# Shaping a nanobody against an Mlp-like protein

The target is the Mlp-like protein of Thalictrum thalictroides.

Target sequence: MAAAESNKLDIATDVKCPPHKFYEMLKYTLHHLPLAFPETFKTTEILEGDGESVGTIRLWTYVLPGTTEVLSCKEKVEVIDDENMWIVCKVLEGDLLDQYQHFQIKIHVIPQNEGCSVKWTVEYGKCSEGISDPHHYLDLFVMNNNKLDAYIASKA

Starting nanobody, numbered sequentially: QVQLVESGGGLVRPGGSLRLSCAASGSIISIYSMGWYRQAPGKQRELVARINGDGLINYADSVKGRFTISRDNAKNAVYLQMNSLKPEDTAVYYCNAEKIGKPPRDYWGQGTQVTVSS

Predicted structure:
């Protein structure tokens, strides 16, 4: 079988929150992430669906950490696997598609003896040879995990 | 626009050390990250090390423990200290600066050759 032409990167963060609770926060990320990380996630909007189930299309506006430019992203929830605690979203439109031909995000909550490991994986293609890999989005995903973990702890 | 000026490449024997330097000038306030990529003949350009505006550092697994990235905020420069060099580190090393915004942009230096051979 020929290798796929898309690129893949991932990063994982160990968090203190129990896996099922963290997973629930990710499923309802429209509500929780703007509260946990307001310096980055500015607005959210449900464009189609209920905001939480497979087939939902939602629009985010955000500012990447360390920057001032307001960006937007329209994404579709493609997969929710409650049994294995992972979610797949596909970017349909947005500023990041100026750099990447396609961009798909998988979030996997992996139980540990204490807390969980939260792994974010991107599958992407570059628009041109000079485009760097999306490490700036991996940076954001690490911060998402840490901000959500702290947010959950503050609600205990 | 952002201009990147690299220095420090050369020929070195296995086990040796080199220090690469890259200084950024021009419209530098919007730079999100700086770092080093490398490309060997016939291979894709790969990340070696990067540092973002918050100080988060990433290394390629193949260089962890041997290479150290650092920066000088006053000079808008990043450095790559390369120790315990191996023949497989032979490549052209490129400085990269990433501006995030509309439009997003990557800036690349001209590259500096690092050759590790006996």
């Amino acid at each position: 079988m020929a290798a796929a032409e898309s690129n893949k990167l991932d990063i994982a963060t160990d968090v203190k929150c129990p896996p099922h609770k963290f997973y629930e926060m990710l499923k309802y990320t429209l509500h929780h992430l703007p509260l946990a990380f307001p310096e980055t996630f500015k607005t959210t909007e449900i464009l189609e669906g209920d905001g939480e189930s497979v087939g939902t299309i939602r629009l985010w506006t955000y500012v990447l950490p360390g920057t001032t430019e307001v960006l937007s992203c329209k994404e579709k929830v493609e997969v929710i696997d409650d049994e294995n605690m992972w979610i797949v979203c596909k970017v349909l439109e947005g500023d990041l598609l100026d750099q990447y031909q396609h961009f798909q995000i998988k979030i996997h909550v992996i139980p540990q003896n204490e807390g969980c490991s939260v792994k974010w994986t991107v599958e992407y293609g570059k628009c041109s040879e000079g485009i760097s890999d999306p490490h700036h989005y991996l940076d954001l995903f690490v911060m998402n995990n840490n901000k959500l973990d702290a947010y959950i702890a503050s609600k205990a | 626009q952002v201009q990147l000026v690299e220095s420090g490449g050369g020929l070195v024997r296995p086990g040796g050390s080199l220090r690469l330097s890259c200084a950024a000038s021009g419209s530098i306030i919007s730079i999100y990250s700086m770092g080093w990529y490398r490309q060997a003949p016939g291979k894709q350009r790969e990340l070696v090390a990067r540092i973002n505006g918050d100080g988060l550092i990433n290394y390629a697994d193949s260089v962890k423990g041997r290479f150290t990235i650092s920066r000088d905020n006053a000079k808008n420069a990043v450095y790559l200290q390369m120790n315990s060099l191996k023949p497989e580190d032979t490549a052209v090393y490129y400085c990269n600066a990433e501006k995030i915004g509309k439009p997003p942009r990557d800036y690349w230096g001209q590259g500096t050759q690092v050759t590790v051979s006996s």

All structures and binding effects here are computed, not measured, and may be mistaken.

## Around the target's Ser132, His136 and Asp139

What happens on mutating the nanobody's asparagine 58 to threonine and aspartate 106 to serine? Asn58 grazes the target's Asp139, while Asp106 rests against its Ser132, hydrogen-bonding to both side chain and backbone. The pair is predicted to be helpful, making this candidate the working design. Ser106 keeps one bond to Ser132, the nanobody's Glu98 switches from the target's His136 to Ser132, and its Lys102 backbone bonds to the target's Glu69. Either mutation could be responsible.

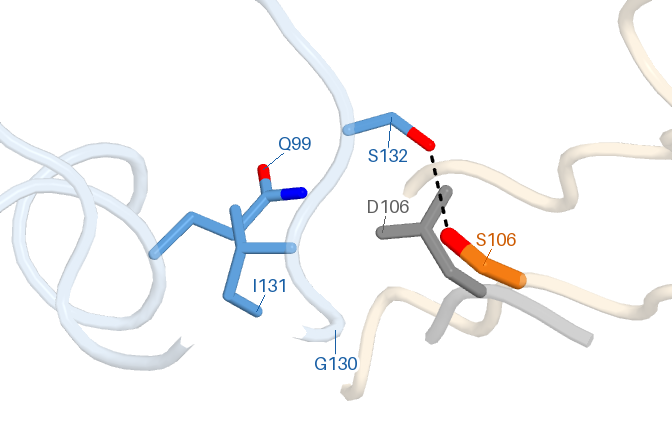
Aspartate 106 (gray) to serine (orange), with target Gln99 and Ser132 in blue. In every panel, a dashed line is a polar contact in that particular model; the description keeps to bonds found in a majority of the models.

What about tyrosine 32 to isoleucine with arginine 50 to proline? Tyr32 touches the target's His136 and hydrogen-bonds to Asp139; Arg50 lies against its His135 and forms a salt bridge with Asp139. Predicted binding diminishes sharply. No reliable complex emerges, perhaps because Asp139 loses two partners and proline strains the nanobody's backbone.

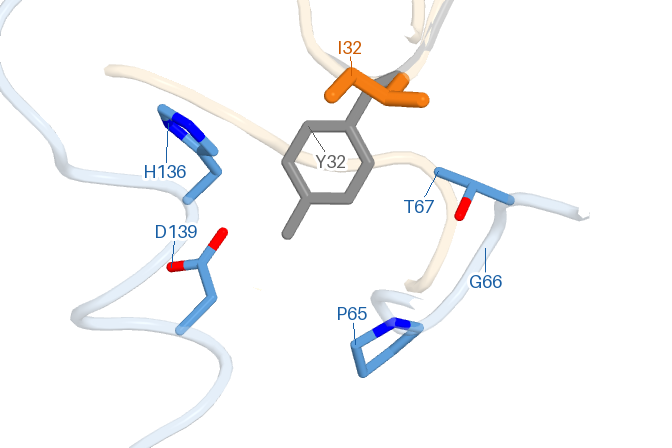
Tyrosine 32 to isoleucine, overlaid on the earlier pose near target His136 and Asp139.

How do tyrosine 32 to leucine and arginine 50 to serine fare at those same contacts? They are predicted to be very harmful, again leaving the nanobody's placement uncertain. With no proline involved, losing Asp139's partners looks the likelier shared cause.

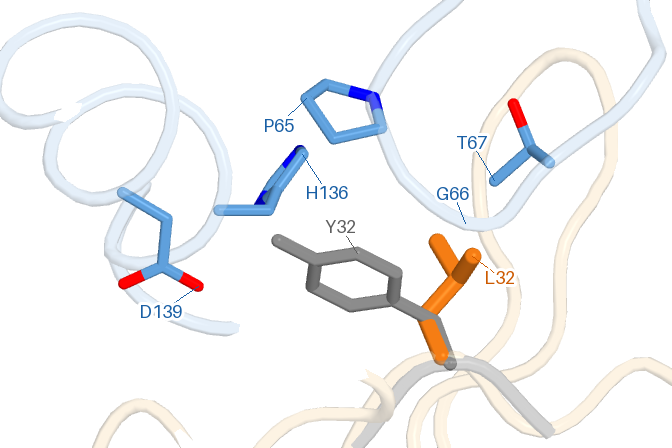
Tyrosine 32 to leucine, overlaid on the earlier pose near target His136 and Asp139.

What does isoleucine 100 to threonine do alone? Ile100 nestles against the target's Leu64, Thr67 and His136. Binding is predicted to diminish greatly, and no convincing docked arrangement remains. A shorter, polar side chain probably covers this partly greasy patch poorly.

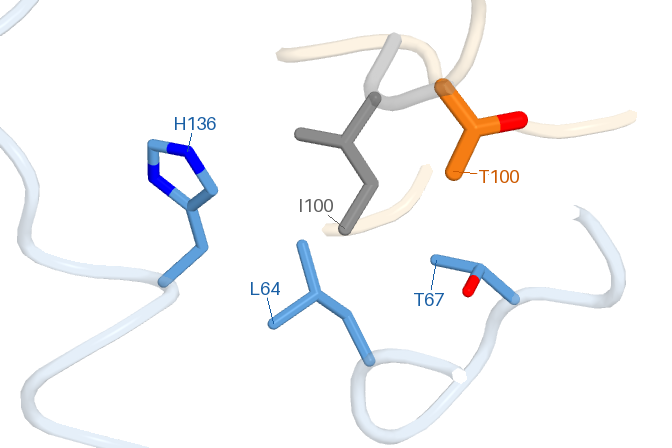
Isoleucine 100 to threonine, with target Leu64, Thr67 and His136.

## CDR3 and its CDR2 neighbors

What follows from glycine 53 to asparagine, proline 104 to serine and arginine 105 to leucine? Of these binding-loop residues, only Pro104 steadily touches the target, at Gln99. The trio is predicted to boost binding and is kept. Ser104 hydrogen-bonds to the target's Gln99, Ser132 and His136, plausibly because serine offers a hydroxyl and a backbone NH that proline lacks. The nanobody also shifts: its Tyr37 and Thr58 gain contacts with the target's His135 and Ile11 respectively, while its Tyr32 releases His136 and Asp139. No single mutation can take the credit.

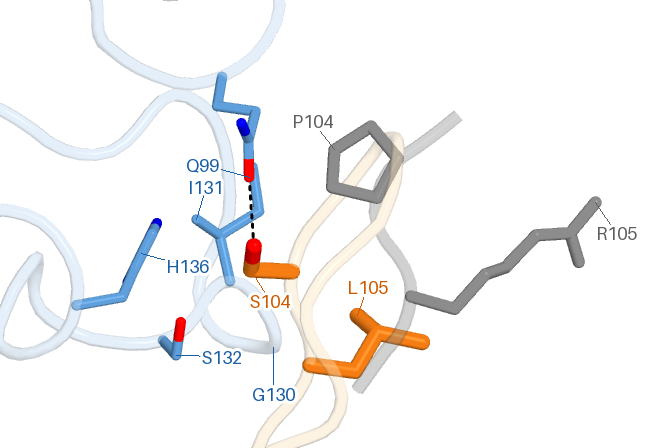
Proline 104 to serine and arginine 105 to leucine, with target Gln99, Ser132 and His136.

Where do threonine 58 to tryptophan and glutamate 98 to glutamine lead? Thr58 sits against the target's Ile11, and Glu98 now bonds to its Ser132 and His136. This candidate is predicted to be severely harmful and has no dependable binding mode. Tryptophan may crowd Ile11, or the lost charge may weaken those bonds.

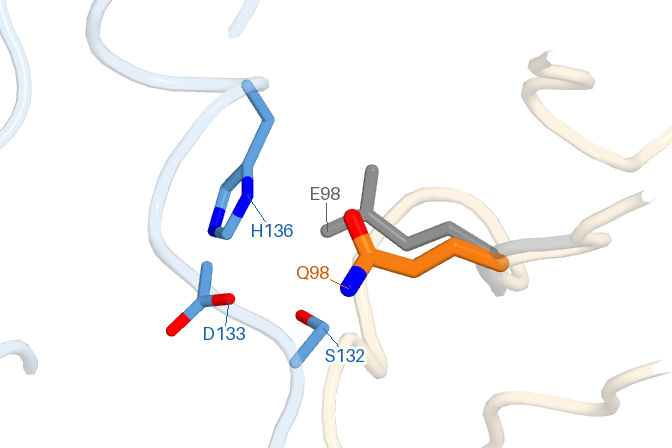
Glutamate 98 to glutamine, overlaid on the earlier pose near target Ser132 and His136.

And proline 103 to isoleucine with serine 104 to phenylalanine? Pro103 contacts the target's Gln99 and Ile131, next to Ser104's hydrogen bonds. A large drop in binding is predicted. Phe104 presses against the target's Gln99, Tyr100, Ser132 and His136, but that packing apparently cannot replace the polar bonds.

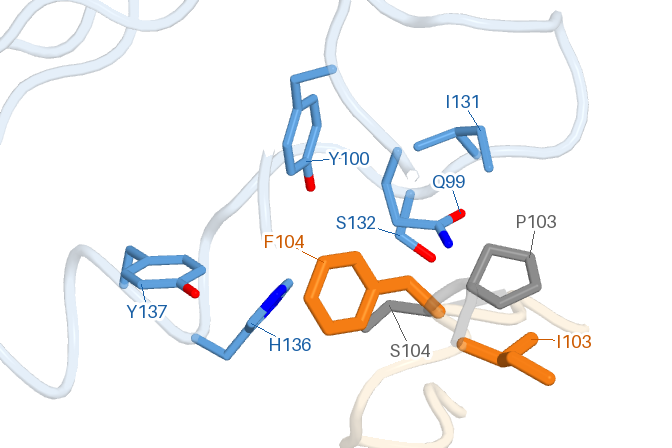
Proline 103 to isoleucine and serine 104 to phenylalanine, with target Gln99, Tyr100 and His136.

What comes of leucine 56 to phenylalanine and glutamate 98 to tryptophan? Leu56 leans on the target's Asp139 and Val142, while Glu98 links its Ser132 and His136. The mutations are predicted to diminish binding steeply. The nanobody finds no clear resting place, suggesting that one or both rings are too bulky.

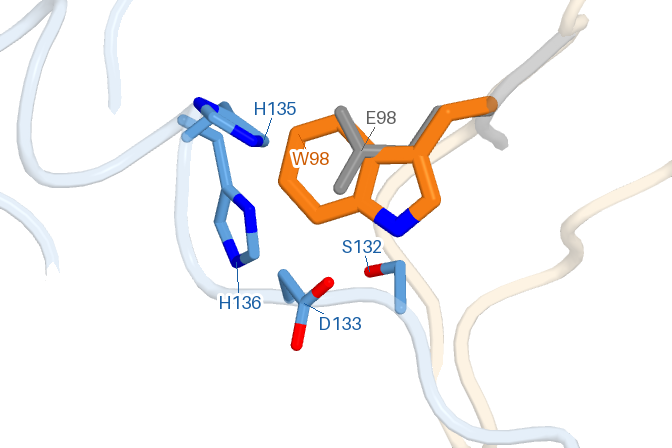
Glutamate 98 to tryptophan, overlaid on the earlier pose near target Ser132 and His136.

## Near the target's Pro65 loop and Gln99

Does aspartate 54 to valine matter? Asp54 lies against the target's Gly66. This lone mutation is predicted to be helpful and joins the working design. Val54 meets the target's Pro65 and Met143, and the nanobody's Asn53 gains a hydrogen bond to Pro65's backbone. These nonpolar neighbors likely suit valine better than a charged group.

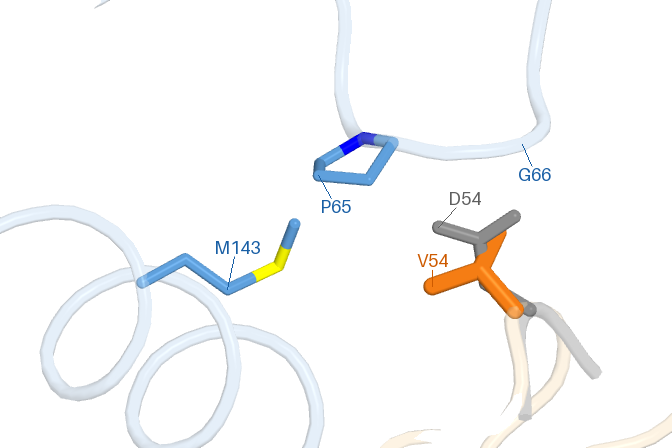
Aspartate 54 to valine, with target Pro65, Gly66 and Met143.

What if proline 103 to isoleucine comes with serine 104 to glutamine? Pro103 still touches the target's Gln99 and Ile131, and Ser104 bonds to its Gln99, Ser132 and His136. Predicted binding gets a boost, so both stay. Ile103 makes no lasting contact, but Gln104 bonds to Gln99 and His136 and rests against the latter, which the nanobody's Glu98 releases. Since the phenylalanine candidate also carried Ile103, hydrogen bonding at 104 probably makes the difference, although Val54 has arrived in between.

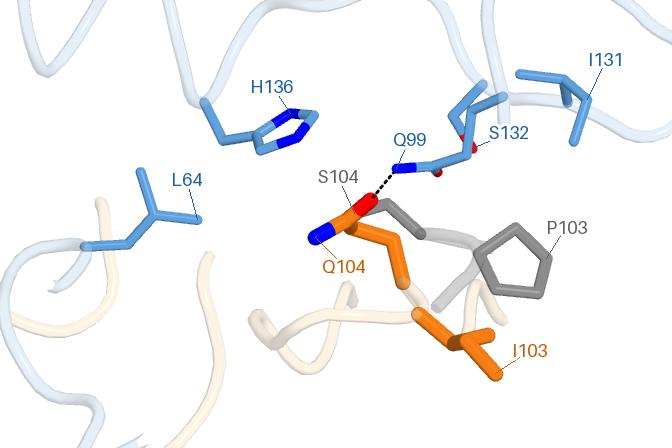
Proline 103 to isoleucine and serine 104 to glutamine, with target Gln99, Ile131 and His136.

How about lysine 99 to isoleucine and isoleucine 100 to valine? Lys99 has no regular partner, whereas Ile100 spans the target's Leu64, Thr67 and His136. The combination is predicted to be harmful. Val100 reaches only His136 and Ile99 stays unengaged. As with threonine, position 100 may now be too short.

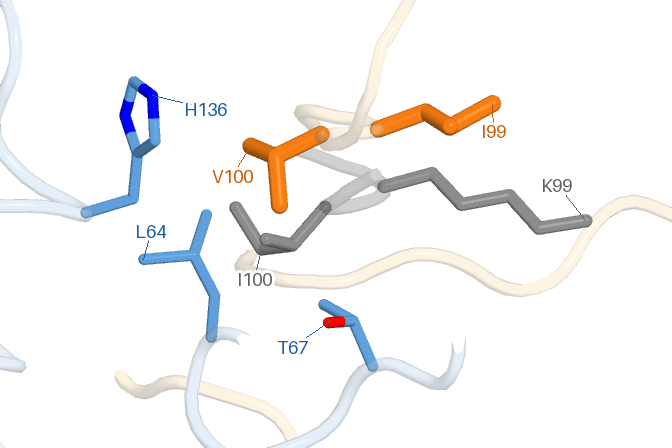
Lysine 99 to isoleucine and isoleucine 100 to valine, with target Leu64, Thr67 and His136.

## Between the target's Pro65 and Val142

What is the effect of asparagine 52 to phenylalanine and asparagine 53 to leucine? The asparagines hydrogen-bond to the target's Asp139 and Pro65 backbone, respectively. Modelled binding diminishes drastically, with no trustworthy complex. Neither new side chain can donate a hydrogen bond, which may explain the loss.

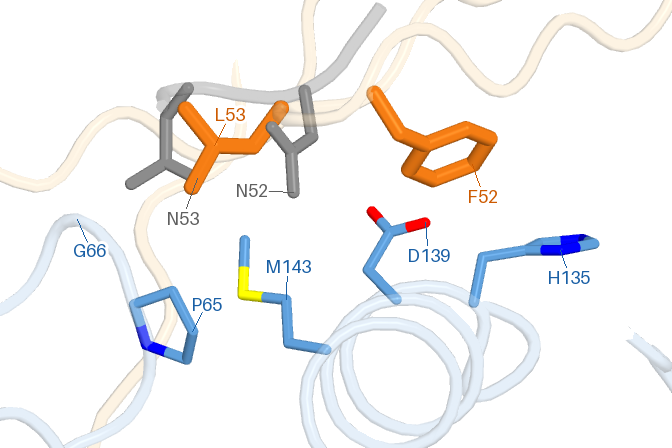
Asparagine 52 to phenylalanine and asparagine 53 to leucine, with target Pro65 and Asp139.

How does the interface respond to leucine 56 to arginine and glycine 101 to histidine? Leu56 covers the target's Asp139 and Val142, and Gly101 brushes its Leu64 and Thr67. Together they are predicted to be highly harmful, leaving the bound structure unresolved. Arginine may suit nonpolar Val142 poorly, or histidine may not fit where glycine does.

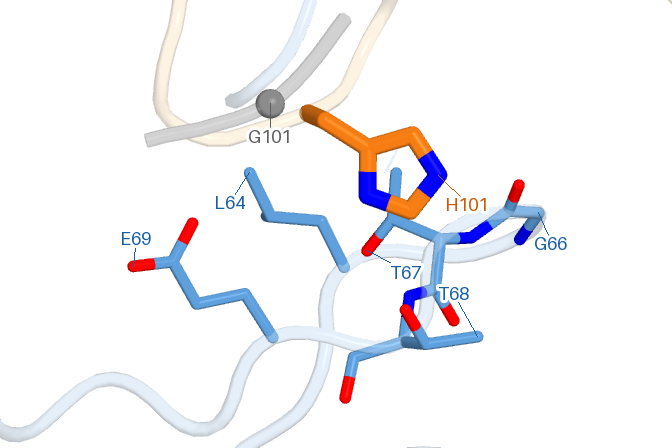
Glycine 101 to histidine, overlaid on the earlier pose near target Leu64 and Thr67.

What do serine 30 to lysine and asparagine 53 to glycine bring? Ser30 has no consistent contact, while Asn53 bonds to the target's Pro65 backbone. This candidate is predicted to diminish binding greatly. Neither replacement engages the target, and the nanobody's Thr58 leaves the target's Ile11. Losing the Pro65 bond may loosen CDR2, outweighing contacts gained elsewhere.

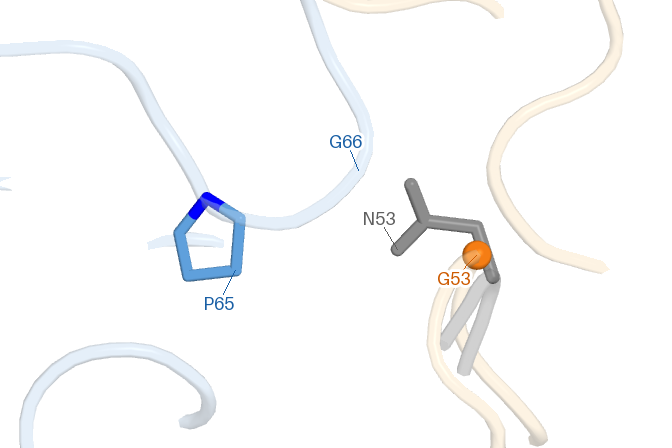
Asparagine 53 to glycine, with target Pro65 and Gly66.

What of asparagine 53 to aspartate and leucine 56 to asparagine? Asn53 holds the target's Pro65, and Leu56 meets its Asp139 and Val142. The pair is predicted to be very harmful, with no credible docking. Aspartate cannot normally donate a bond to a backbone carbonyl, and asparagine is probably too polar beside Val142.

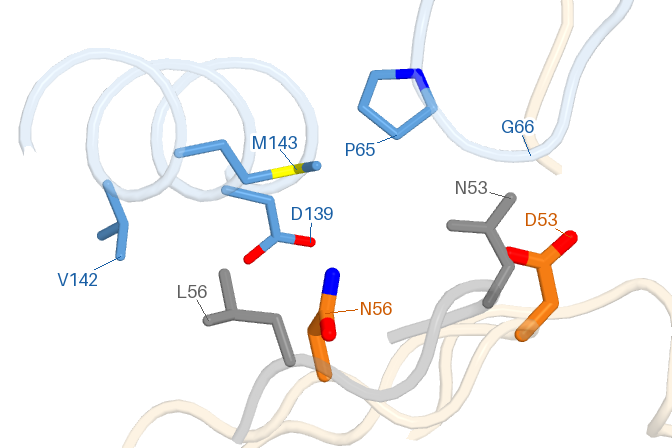
Asparagine 53 to aspartate and leucine 56 to asparagine, with target Pro65, Asp139 and Val142.

## The whole interface

The best design carries Asn53, Val54, Thr58, Ile103, Gln104, Leu105 and Ser106. It is predicted to bind far better than the starting nanobody, with a confidently modelled interface.

Final sequence: QVQLVESGGGLVRPGGSLRLSCAASGSIISIYSMGWYRQAPGKQRELVARINNVGLITYADSVKGRFTISRDNAKNAVYLQMNSLKPEDTAVYYCNAEKIGKIQLSYWGQGTQVTVSS

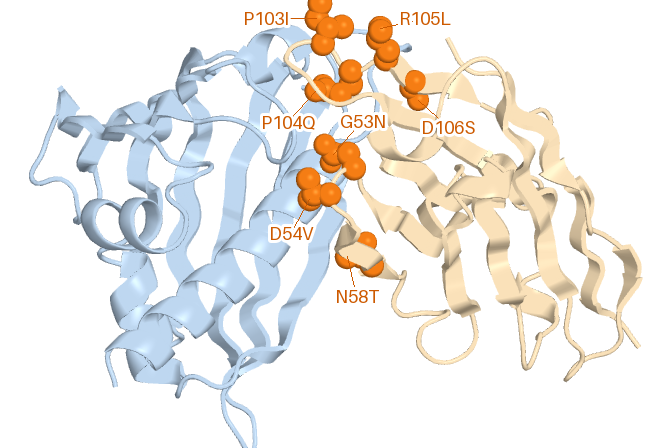
The final complex, with the target pale blue, the nanobody pale orange and mutated side chains as orange spheres.

The predictions favor a binder that meets the target's Asp139 with a positive charge at 50 and a hydrogen-bond donor at 52, Pro65's backbone with a donor at 53, and Gln99 and His136 with a polar side chain at 104. The nanobody's Lys102, never varied, adds a salt bridge to the target's Asp95.

They also favor branched, nonpolar side chains: Val54 against the target's Pro65 and Met143, Leu56 against its Val142, and Ile100 against its Leu64. They discourage shortening position 100, putting polar groups at 56, and adding aromatic bulk at 52, 56, 58, 98 or 104, though most of these warnings rest on paired mutations.